Our binder covers a stretch of beta strands and their connecting loops on the carbon storage regulator from Thioalkalivibrio. This surface offers several valines, a tryptophan, an arginine and some exposed backbone, and a 94-residue minibinder lays two helices across it. Every structure and effect we discuss is predicted, and none comes from a measurement.

Here is the target: METLDLRVGDSFHLGDDIEVVVVQAGCDGQTRLVANAPGHRVQWVDNELLIDRHIRVRFDENHPGRVLVEAAAPVTVVRGDAR

And here is the starting binder: NPLESLTTKEKILVLNEVLVKEEEKQFKLLLKEAKKRGIKISEKKALKMMADRAYEVVNGMLSSDKDYLNDPEAGRKVMKKAMIEKMEKILAAN

Each mutant is built on the best design so far, which we call the working design, and is compared with it. Mutations are always in the binder.

## Mutant 1: L13S

We begin in helix 1, where Leu13 rests against the target's Gly9 and Val21. According to the structural model, L13S decreases binding, so we keep leucine. Serine makes no lasting contact with the target, probably because it is too short and polar to cover this nonpolar patch.

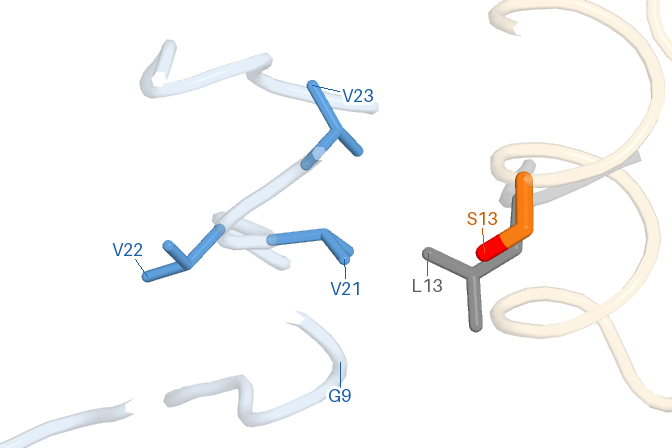
L13S is shown with the old side chain in gray, the new one in orange, and target residues Gly9, Val21, Val22 and Val23 in blue. Each close-up shows one of several predicted models, with close polar atoms joined by dashes; some don't hold up in repeat predictions, and the text doesn't count them.

## Mutant 2: E56N

Over in helix 2, Glu56 has no consistent partner on the target. Applied to this binder, E56N is predicted to be beneficial, and it joins the working design. Asn56 lies against the target's Trp44 and hydrogen-bonds to its backbone. The binder's Asp52 also gains a hydrogen bond to Trp44, while its Ser63 leaves target Val42. A neutral side chain may settle beside the tryptophan more easily than a charged one.

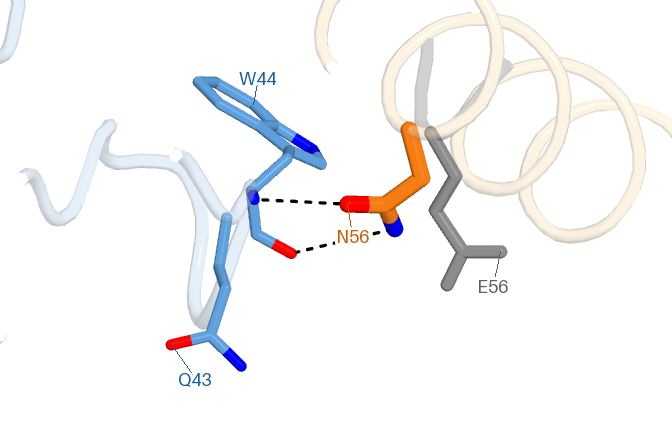
E56N appears beside the target's Gln43 and Trp44.

## Mutant 3: L47V and A51I

Both positions are in helix 2. Leu47 touches the target's Cys27 and Asp28, while Ala51 touches Asp28 and makes a backbone hydrogen bond to target Arg32. For predicted binding, the pair is severely detrimental, and we drop it. The binder can no longer be placed reliably, so we have no new contacts to read. Isoleucine may crowd a space that fits alanine, but we cannot separate the two mutations.

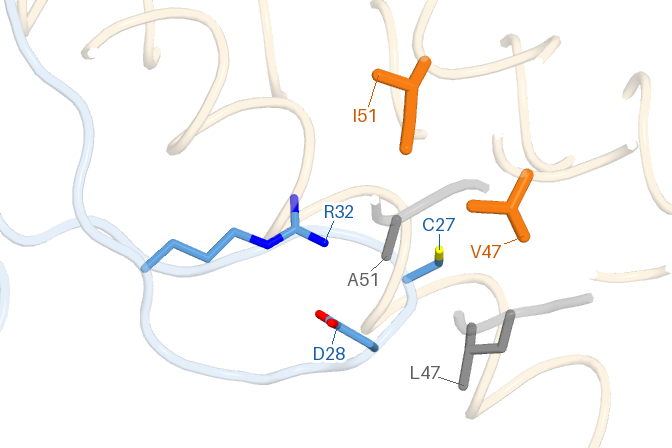
A51I and L47V are laid onto the earlier design's pose, near target Cys27, Asp28 and Arg32.

## Mutant 4: Y55T

Tyr55, in helix 2, spreads over the target's Arg32, Leu33, Trp44 and Leu49, and hydrogen-bonds to the Leu33 backbone. For Y55T, the model expects binding to rise, and we carry it forward. Threonine still touches Arg32 and Trp44, and now hydrogen-bonds to Arg32. Notice that the binder's Asn59 takes over the bond to Leu33. The smaller residue may let its neighbors fit the strand better.

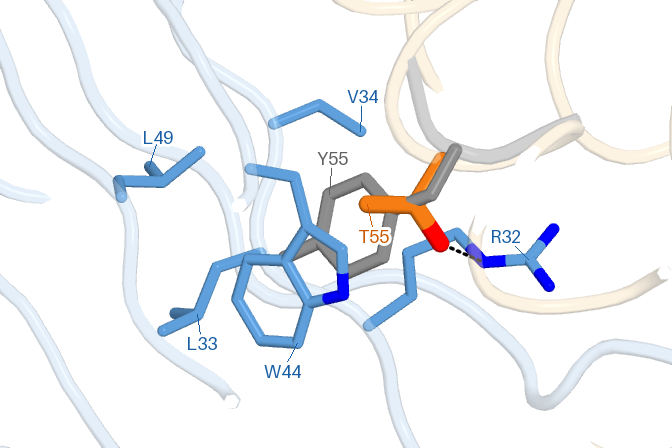
Y55T sits among target residues Arg32, Leu33, Val34, Trp44 and Leu49.

## Mutant 5: N16Y

Back in helix 1, Asn16 touches the target's Val23 and hydrogen-bonds to the backbone of its Gln24. When introduced into this binder, N16Y has essentially no effect on predicted binding, so asparagine stays. Tyrosine keeps both interactions and also leans on Gln24, while target Arg32 switches its salt bridge from the binder's Glu23 to Asp52. These changes may simply balance.

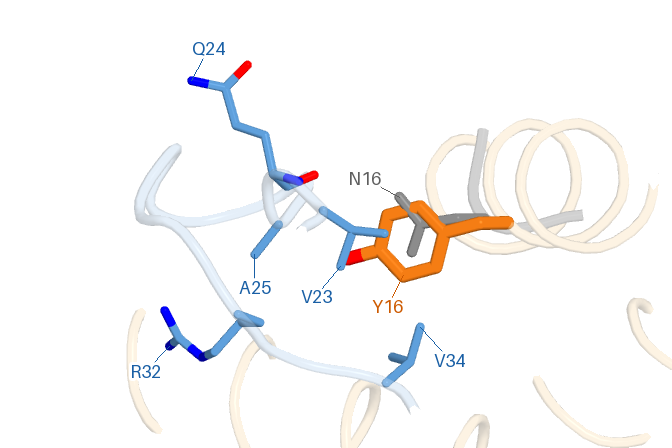
Around N16Y we see the target's Val23, Gln24, Ala25, Arg32 and Val34.

## Mutant 6: I12D

One turn away, Ile12 nestles against the target's Val21 and Asn36. According to the structural model, I12D decreases binding, and we retain isoleucine. Aspartate still reaches Val21, but brings a negative charge close to target Glu19. The binder also loses Lys9's contact with Val21 and Asn16's bond to target Gln24. Repulsion and poorer nonpolar packing are the likely costs.

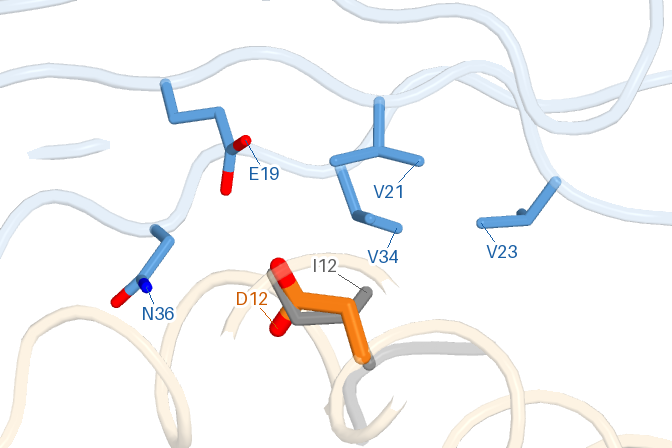
I12D is drawn with target residues including Glu19, Val21 and Asn36.

## Mutant 7: N56Q

Now we lengthen Asn56, which touches the target's Trp44 and bonds to its backbone, by one carbon. N56Q is predicted to be neutral for binding, and the working design stands. Glutamine stays against Trp44 without the hydrogen bond, which suggests that this bond is dispensable.

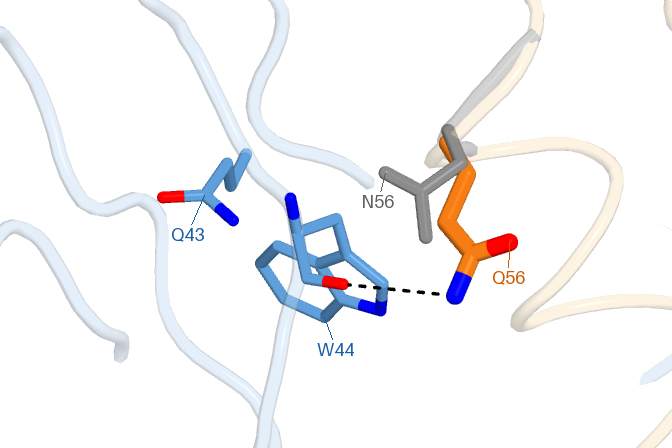
N56Q is shown next to target Gln43 and Trp44.

## Mutant 8: E17K

This mutation reverses the charge of Glu17, a helix 1 residue with no stable target contact. For modelled binding, E17K is neutral, and we leave it out. Lysine only grazes the target's Gln24, and the binder's Thr55 loses its packing against target Arg32. Position 17 probably lies too far toward the rim for its charge to matter.

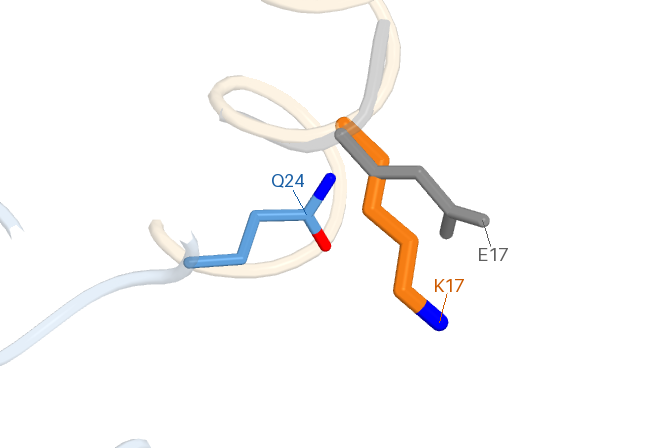
Here E17K appears with the target's Gln24.

## Mutant 9: L47A and D65G

Leu47 in helix 2 contacts the target's Cys27 and Asp28, whereas Asp65 sits in a binder loop without a regular target partner. For L47A with D65G, the model expects binding to rise, and both enter the working design. Alanine keeps both contacts, glycine makes none that persist, and the binder's Asn16 loses its bond to target Gln24. The contacts don't explain the gain, and we cannot credit either mutation alone.

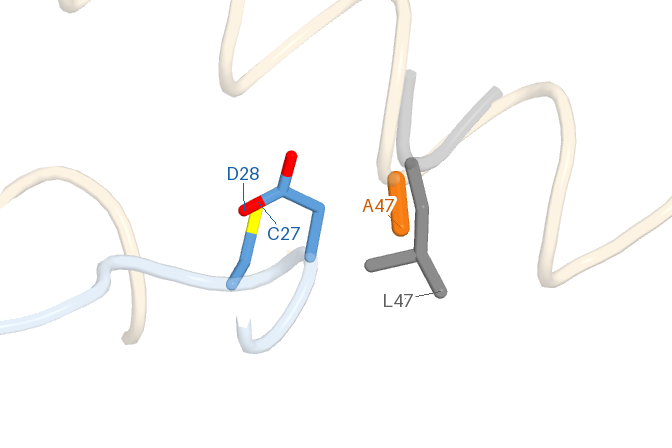
L47A is pictured with target Cys27 and Asp28.

## Mutant 10: F27W and T55D

Phe27 in helix 1 leans on the target's Cys27. Thr55 in helix 2 touches target Arg32 and Trp44 and hydrogen-bonds to the arginine. Introduced together, F27W and T55D impair predicted binding, so neither is kept. Aspartate forms a salt bridge with Arg32, but the new tryptophan hardly meets Cys27, and the binder's Glu23 loses its contact with target Gly26 and its bond to the Cys27 backbone. The larger ring may disturb the fit at this loop, or aspartate may be costly to bury.

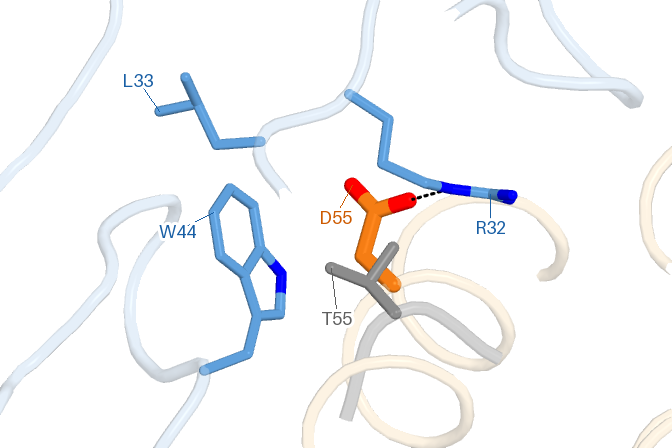
T55D is shown facing the target's Arg32, Leu33 and Trp44.

## Mutant 11: E17Q and N56M

In the working design, Glu17 just brushes the target's Gln24, and Asn56 bonds to the backbone of target Trp44. According to the structural model, E17Q with N56M leaves binding about the same, and we take neither. Gln17 remains marginal, while Met56 rests against Trp44. Nonpolar contact plausibly stands in for the hydrogen bond.

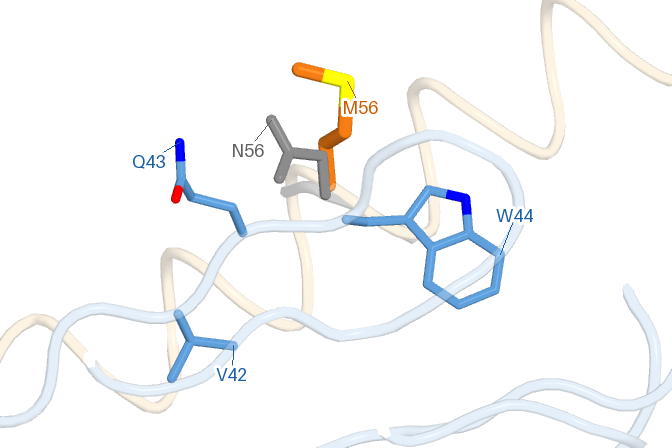
N56M lies alongside target Val42, Gln43 and Trp44.

## Mutant 12: F27M

Here we change only Phe27, the ring against the target's Cys27. F27M is predicted to be neutral for binding, so phenylalanine remains. Methionine covers the same cysteine, and the binder's Glu23 shifts its hydrogen bond from the backbone of target Cys27 to that of Gly26. A flexible nonpolar side chain seems to serve as well as the ring.

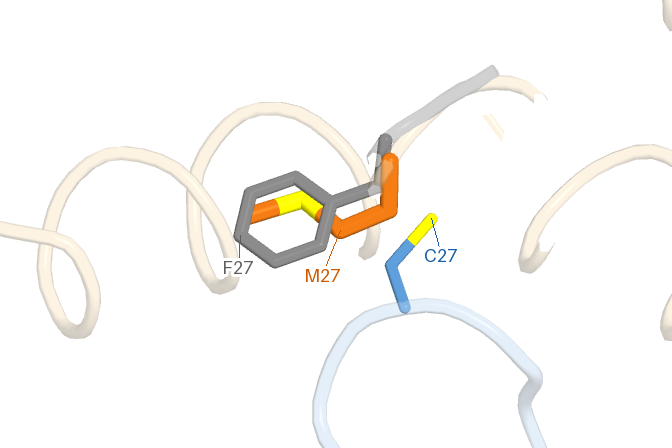
F27M is drawn with the target's Cys27.

## Mutant 13: I12T and N16H

Along helix 1, Ile12 meets the target's Val21 and Asn36, and Asn16 meets its Val23. For computed binding, this pair is neutral, and we pass it over. Threonine gives up the packing but hydrogen-bonds to Asn36, and histidine stays on Val23. Position 12 appears to tolerate an uncharged polar group, at least in this combination.

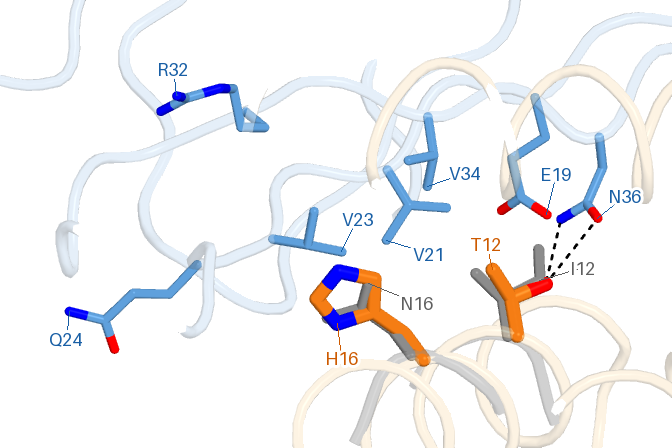
I12T and N16H appear with target residues including Val21, Val23 and Asn36.

## Mutant 14: N59F

Asn59, in helix 2, hydrogen-bonds to the target backbone at Leu33 and Ala35 and touches target Val34 and Val42. For N59F, the model expects binding to fall, so we keep asparagine. The ring contacts target Val34, Ala35, Val42, Trp44 and Leu49, but cannot make those bonds. The binder's Asp52 and Thr55 also lose their hydrogen bonds to Trp44 and Arg32. Broader packing apparently cannot repay the loss of this polar network.

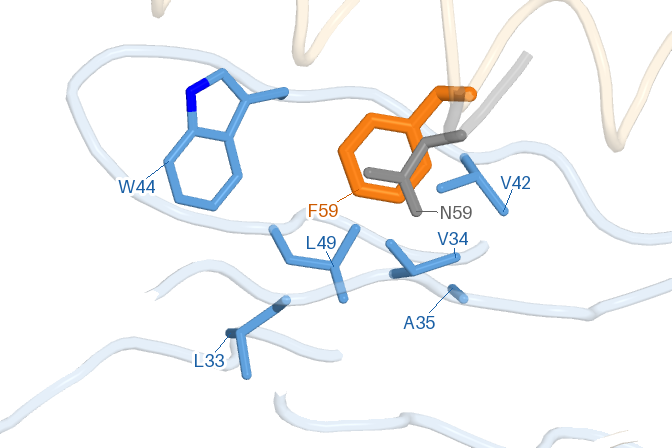
N59F is surrounded by target Leu33, Val34, Ala35, Val42, Trp44 and Leu49.

## Mutant 15: N56I

We return to Asn56 and its bond to the target's Trp44 backbone, this time with a branched, nonpolar replacement. When introduced into this binder, N56I has no appreciable effect on predicted binding, and it is not adopted. Isoleucine sits against Trp44, as glutamine and methionine do. What seems to count is an uncharged residue that engages the tryptophan.

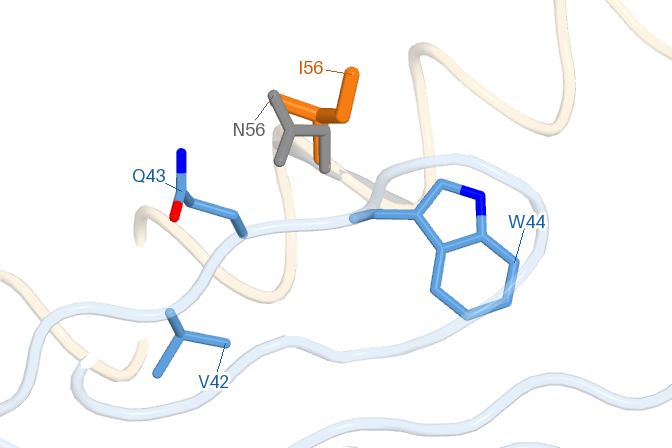
We see N56I with the target's Val42, Gln43 and Trp44.

## Mutant 16: I12V

This mutation trims one carbon from Ile12, which contacts the target's Val21 and Asn36. According to the structural model, I12V leaves binding essentially unaffected, and isoleucine stays. Valine holds on to Val21 but loses Asn36, while the binder's Lys9 and Leu13 pick up target Ser11 and Val21, respectively. Those neighbors may make up the difference.

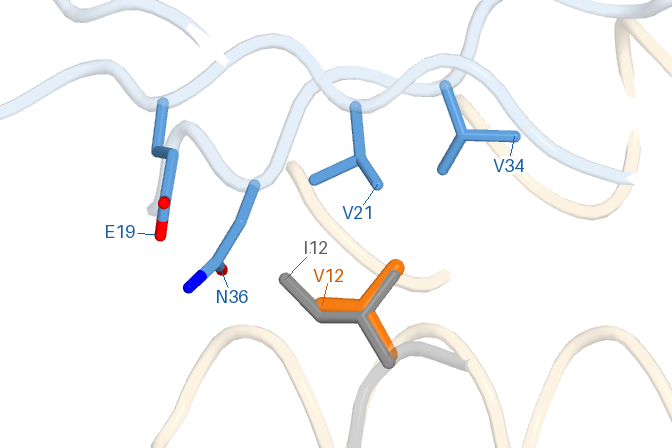
I12V is shown near target Glu19, Val21, Val34 and Asn36.

## Mutant 17: E23L and N56Q

Glu23 in helix 1 touches the target's Gly26 and Cys27, bonds to the Cys27 backbone and forms a salt bridge with target Arg32. Asn56 bonds to the backbone of target Trp44. Applied together, E23L and N56Q are predicted to be neutral, and the working design is unchanged. Leucine retains only the packing on Cys27, while glutamine both touches Trp44 and bonds to its backbone. The contacts don't make clear why losing Glu23's polar interactions shows no net cost.

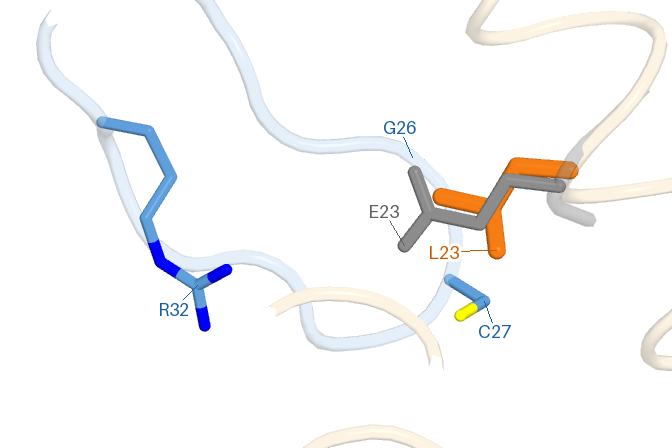
E23L appears with the target's Gly26, Cys27 and Arg32.

## What this target wants

The best design overall carries L47A, Y55T, E56N and D65G, and its predicted binding is far better than that of the starting binder.

Here is its sequence: NPLESLTTKEKILVLNEVLVKEEEKQFKLLLKEAKKRGIKISEKKAAKMMADRATNVVNGMLSSGKDYLNDPEAGRKVMKKAMIEKMEKILAAN

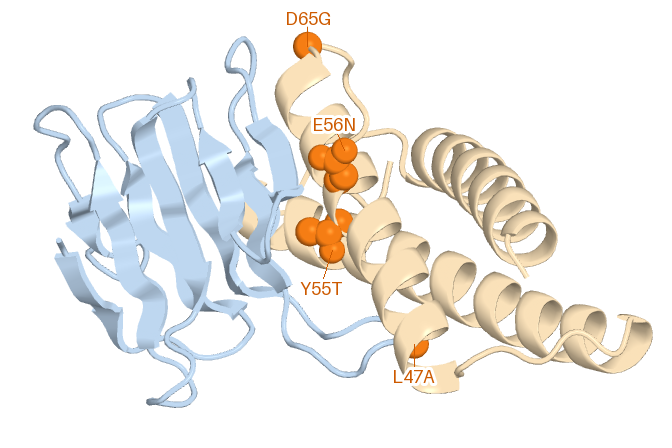
The whole final complex shows the target in pale blue and the binder in pale orange, with side chains that differ from the start as orange spheres.

On helix 1, the predictions favor nonpolar cover for the target's Gly9 and Val21, with leucine at position 13 and isoleucine or valine at 12. They disfavor serine at 13 and a negative charge at 12, close to target Glu19. Phenylalanine or methionine at 27 suits the target's Cys27, while binder positions 16 and 17 look permissive.

On helix 2, they favor compact polar residues along the target's strands: threonine over tyrosine at 55, beside Arg32, and asparagine at 59, bonded to the backbone of Leu33 and Ala35. Binder position 56 accepts a range of uncharged side chains that reach target Trp44. Near the target's Cys27 and Asp28, alanines at 47 and 51 are the preferred combination, though that evidence comes only from paired mutations. Across this helix, the predictions caution against adding bulk for the sake of more contact, especially where it displaces hydrogen bonds to the target's backbone.